Substitutions in a nanobody against tail tubular protein A

The target was tail tubular protein A from Kiloniella: MSSKVEICRDALQILGDKSIVSLEDSSKEARQCKIAYPRAVETVLRAYPWSCAIRRVKLAVSAEASAFGEWKRYRRPVDDIQVLPITTTGEANGLPVTYQLEGRYILCHQDAPLYYRYISSEVEPSDMPPDLRRVVAAQLAVRLAEVLTGSQTKLNMALGLYRNDLALAKASDMMEDGVSNIVPSSWVEARN

The starting nanobody, numbered sequentially like the target, was: QVQLVETGGGLVQPGGSLRLSCTASGFDLGFRSMNWVRQAPGKGLEWLSGITNLRDRKYYADSVKGRFTISRDNAKNTLYLQMNSLQPDDTAVYFCAREATGPGGDVEEYWGQGTQVTVSS

All structures and effects on binding were predicted by computer, not measured.

The first step was E99->T in the binder's CDR3, which, according to the structural model, decreased binding. E99 had sat near target D79, a pairing of like charges, whereas threonine only grazed target E122. Binder T101 also gained packing against target R55, so the contacts did not explain the loss. The starting design remained the incumbent, the best so far.

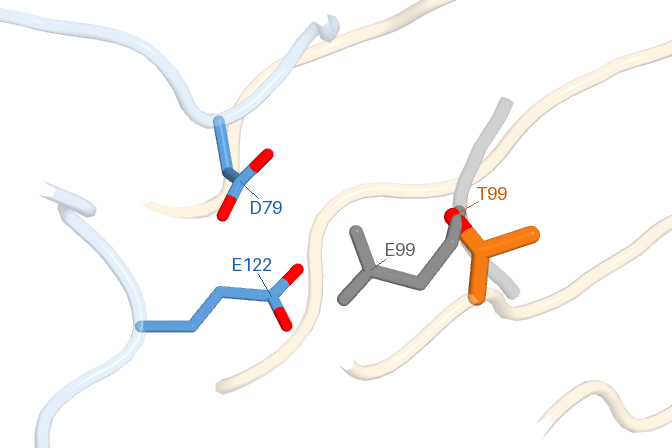
E99->T beside target D79 and E122, with the old side chain gray, the new one orange and target residues blue. Throughout, dashed lines are the polar contacts of just the one model drawn; only those that persist from model to model count as bonds in the text.

The E108->K variant was set against the incumbent, and its predicted binding was indistinguishable. The pose shifted and binder F31 reached target K4, but neither side chain at this CDR3 position held a steady contact, which may be why reversing the charge mattered little. It was not kept.

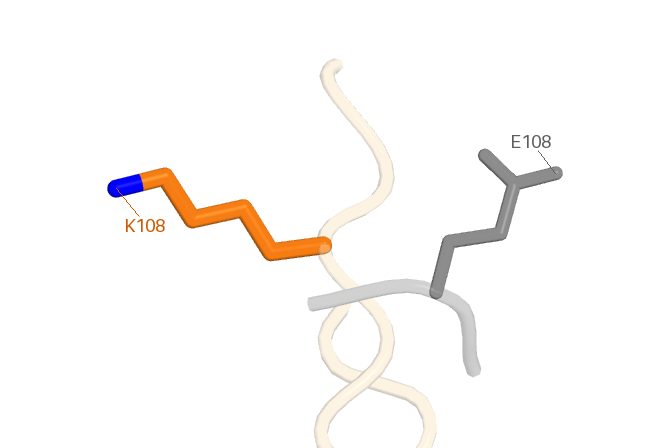
E108->K, with the old binder laid onto the new pose and no target residue close enough to draw.

With Y59->W in CDR2, predicted affinity sank far below the incumbent's. Y59 had rested against target R104, and the variant could not be placed reliably on the target. The larger indole may not have fitted there, and tyrosine stayed.

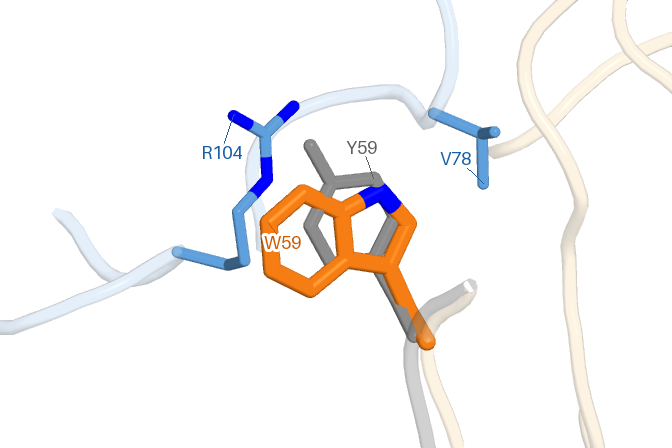
Y59->W with target V78 and R104.

The computed outcome of R32->H in CDR1 was a less stable complex. Arginine had formed a salt bridge with target E122, while the shorter, mostly neutral histidine merely brushed E122 and E124. Binder N53 also lost its packing on E122, suggesting that the substitution loosened this patch and offered little in return. It was dropped.

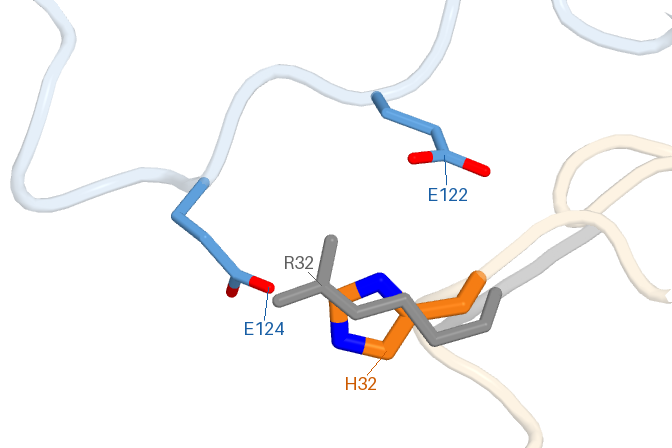
R32->H with target E122 and E124.

P103->L in CDR3 left the nanobody an equally good binder in the prediction. Proline had no steady partner, whereas leucine, in a shifted pose, lay against target K58, L59, A60 and P113. The added contact brought no evident benefit, and the incumbent stood.

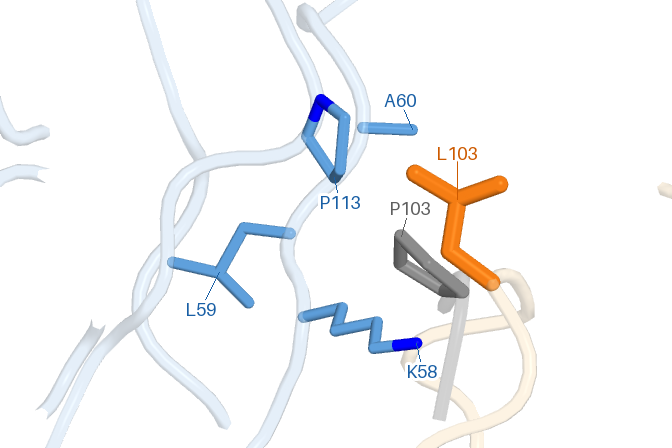
P103->L with target K58, L59, A60 and P113.

With F31->W, P103->F and G104->Q made together, binding was expected to be comparable. In CDR1, tryptophan kept the contact with target E124 and extended to K4, Y37 and P125. In CDR3, F103 found no steady partner and Q104 only skimmed the target around K58. The pose moved and binder T52 lost its packing on target V78, perhaps offsetting any gain. None was carried forward.

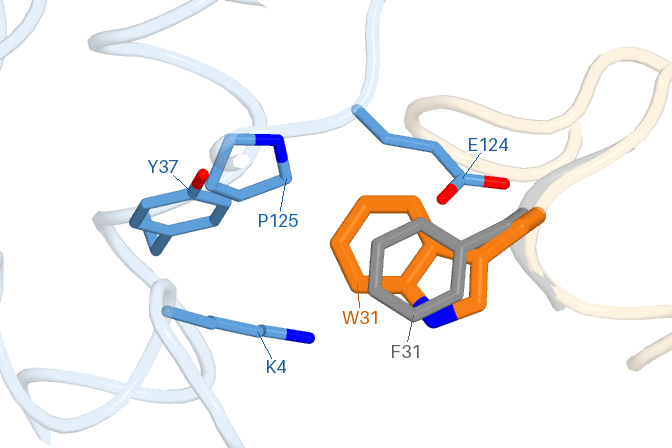
F31->W with target K4, Y37, E124 and P125.

According to the model, S33->A, T52->S and R55->G together greatly decreased binding. Binder S33 had hydrogen-bonded to target E122, S33 and T52 had leaned on target V78, and binder R55 had formed a salt bridge with target E42. The variant had no trustworthy pose, so this step could not single out a cause. The set was discarded.

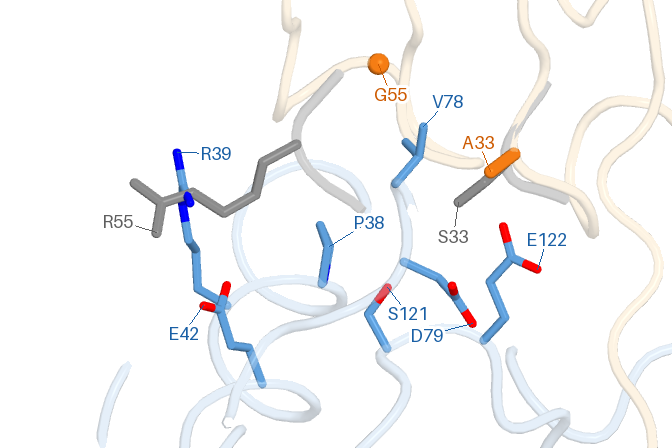
S33->A and R55->G with target residues including R39, E42, V78 and E122.

The variant with D106->N and E109->Y was compared with the incumbent, and its predicted binding was superior. Neither CDR3 acid had held a steady contact. In the shifted pose, Y109 hydrogen-bonded to target R75 and N106 lightly touched target K58. The backbones of binder G104 and G105 also gained hydrogen bonds to that lysine, and V107 settled against target V57, although T52 eased off target V78. Shedding negative charge and adding a tyrosine may have let the loop lie along the target's strand, but neither substitution was tested alone. Both entered the new incumbent.

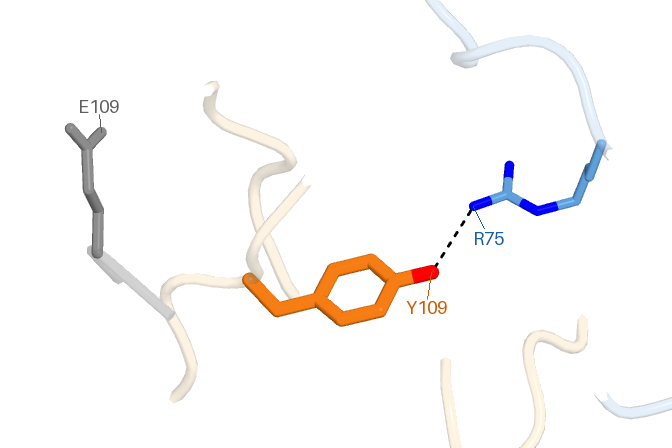
E109->Y with target R75, the old binder laid onto the new pose.

With I51->N, N53->D and Y59->R, all in CDR2, modelled affinity fell far below the incumbent's. I51 had scarcely reached target V78, but N53 had hydrogen-bonded to both the backbone and side chain of target S121, and Y59 had packed against target R104. No dependable pose emerged. Aspartate lacks asparagine's donor group, arginine could repel R104, and a polar residue at 51 could disturb the fold, so any might have contributed. All were rejected.

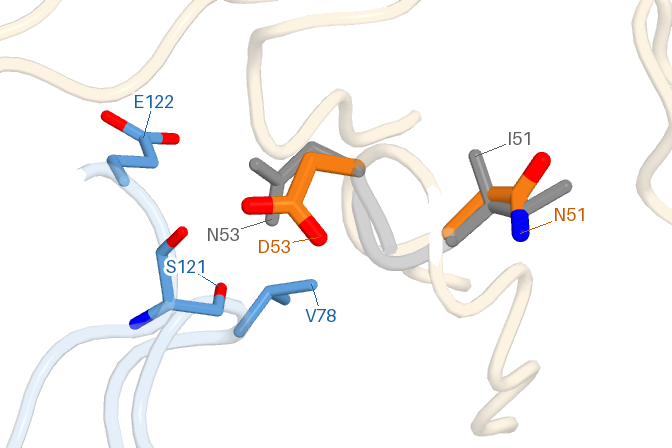
N53->D and I51->N with target V78, S121 and E122, the variant laid onto the earlier design's pose.

The predicted outcome of binder K58->T was a complex of unchanged stability. Neither residue at this CDR2 position engaged the target steadily. Nearby T52 and Y59 gained packing on target V78 without apparent advantage, and lysine was retained.

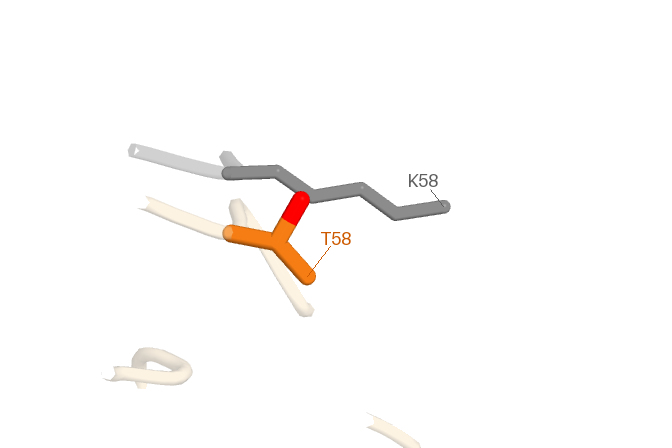
Binder K58->T, with no target residue close enough to draw.

R32->Y, S33->A and T52->S left the nanobody a stronger predicted binder. R32 had by now formed salt bridges with target E122 and E124, which tyrosine traded for packing on E122. A33 preserved the packing on target V78 and D79 and the backbone hydrogen bond to E122, which needs no hydroxyl. S52, like threonine, hardly touched V78. Elsewhere, binder Y59 gained contact with target V78 and D62 with target E64, while binder E99 and Y109 lost hydrogen bonds.

All three substitutions joined the incumbent, with the credit undivided. Since S33->A and T52->S were tolerated here, R55->G became the likelier cause of the earlier loss, though the surrounding sequence differed.

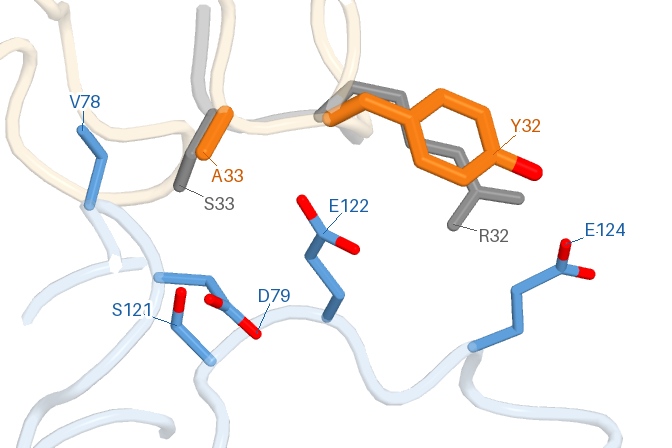
S33->A and R32->Y with target V78, D79, S121, E122 and E124.

Once R55->L was made in CDR2, binding was expected to be better. Arginine had paired with target E42 but also lain against the positively charged target R39. Leucine packed against target P38 and R39, and binder Y109 regained its hydrogen bond to target R75. Nonpolar contact without repulsion was apparently worth more than the salt bridge, and this variant became the incumbent.

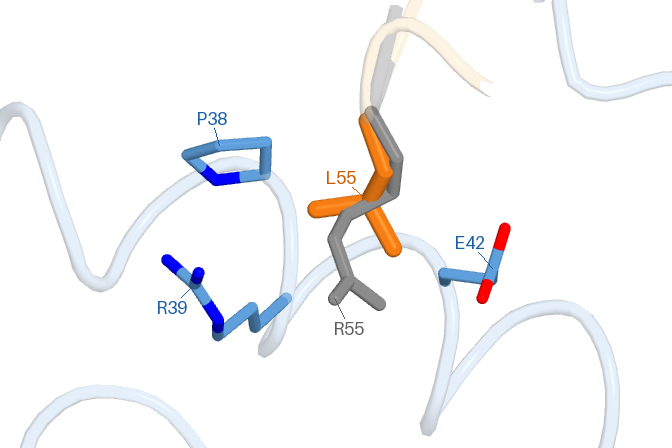
R55->L with target P38, R39 and E42.

In the structural model, I51->V, L55->R and T101->V decreased binding. Binder positions 51 and 101 had only glancing contacts before and after. The restored arginine recovered its salt bridge with target E42 along with its closeness to target R39. Given the preceding step, that reversal was the probable cause, and the incumbent was kept.

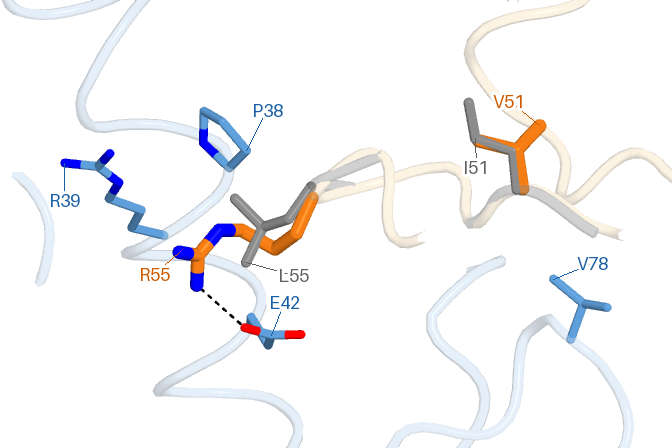
L55->R and I51->V with target P38, R39, E42 and V78.

Set against the incumbent, the variant with L54->M and G105->K was far inferior in predicted binding. Methionine kept leucine's packing on target P38 and V41 but not on E42 and S121. K105 only grazed target R56, and the backbone hydrogen bonds from binder positions 104 and 105 to target K58 disappeared, as did a salt bridge that E99 had acquired with target R75. Leucine's branched shape, glycine's backbone freedom or both may have been needed. Neither substitution was kept.

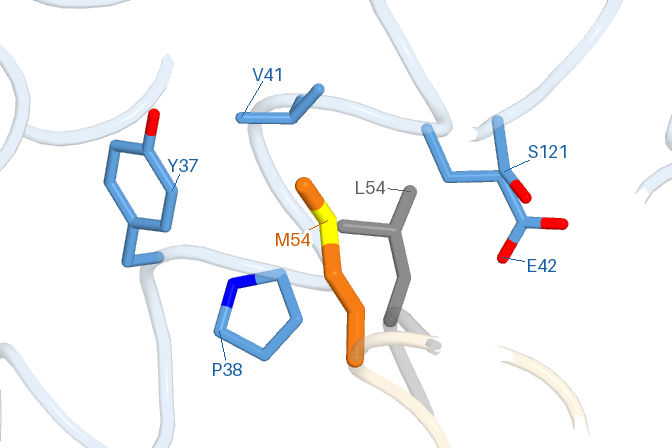
L54->M with target Y37, P38, V41, E42 and S121.

With S52->A and N53->D, computed affinity dropped far below the incumbent's. S52 had made only slight contact with target V78, whereas N53 had hydrogen-bonded to target S121. As with the earlier variant carrying D53, no reliable pose was found. That pointed to the loss of the amide, although N53->D was never tried alone. The pair was set aside.

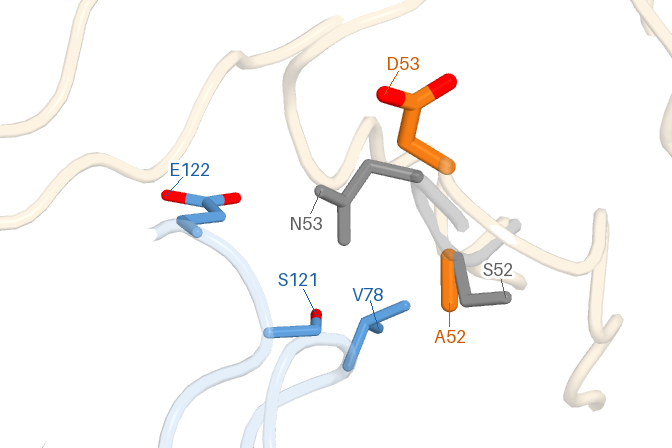
N53->D and S52->A with target V78, S121 and E122, the variant laid onto the earlier design's pose.

The modelled outcome of F31->S and G104->R was an about equally stable complex. Serine replaced packing on target E124 with a hydrogen bond to it, and the new arginine kept glycine's backbone hydrogen bond to target K58. Both positions seemed tolerant of quite different side chains, and the incumbent stayed.

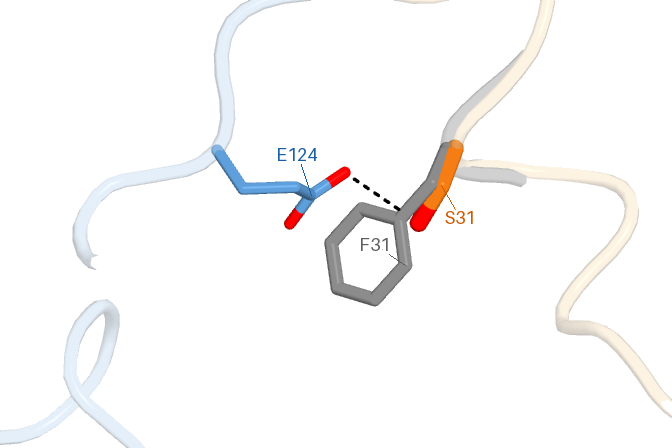
F31->S with target E124.

N35->Y in CDR1 left the nanobody a weaker binder in the prediction. Asparagine had just brushed target R75 and V78, while tyrosine pressed against V78 and hydrogen-bonded to its backbone. Binder E99 and T101 gained hydrogen bonds to target Y118 and R55, respectively. However, E99 lost its salt bridge with target R75 and approached the like-charged E122, and binder G104 and G105 lost their bonds to target K58. The bulky ring probably displaced CDR3, and it was not adopted.

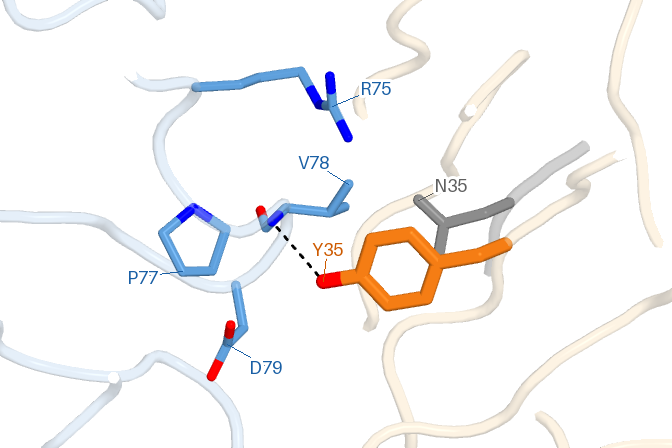
N35->Y with target R75, P77, V78 and D79.

The best design carried R32->Y, S33->A, T52->S, R55->L, D106->N and E109->Y. It had a confidently modelled interface and was predicted to bind far better than the start. Its sequence was: QVQLVETGGGLVQPGGSLRLSCTASGFDLGFYAMNWVRQAPGKGLEWLSGISNLLDRKYYADSVKGRFTISRDNAKNTLYLQMNSLQPDDTAVYFCAREATGPGGNVEYYWGQGTQVTVSS

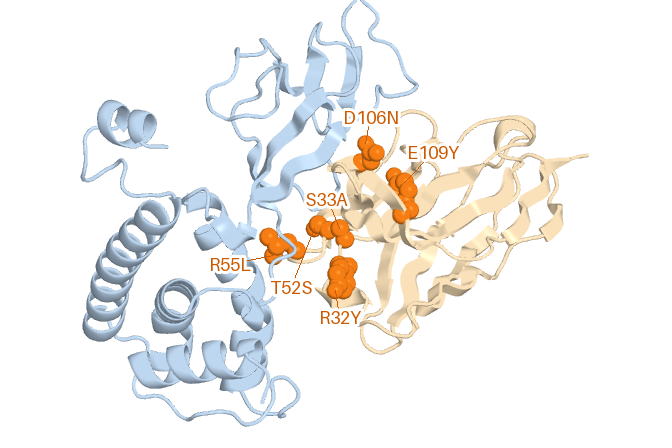
The final complex, with the target pale blue, the binder pale orange and side chains that differ from the start as orange spheres.

The predictions favored a CDR2 with leucines at 54 and 55 against the target helix around P38, an asparagine at 53 to hydrogen-bond with target S121, and a tyrosine at 59 against target V78 and R104. In CDR1, they favored tyrosine at 32 on target E122, beside a small residue at 33 over target V78 and D79. Binder W47 on target R75 and V78, R57 paired with target E42, and D62 paired with target R73 also carried the interface but were never varied.

In CDR3, the favored design held target R75 through E99 and Y109, laid V107 on target V57, and bonded to target K58 through the backbone at 104 and 105, with glycine at 105 and a neutral residue at 106. Added bulk at binder positions 31 and 103 brought no predicted gain. The predictions argued against histidine at 32, tyrosine at 35, arginine at 55, tryptophan at 59 and threonine at 99, and, from combined substitutions only, cast doubt on aspartate at 53, methionine at 54, glycine at 55 and lysine at 105.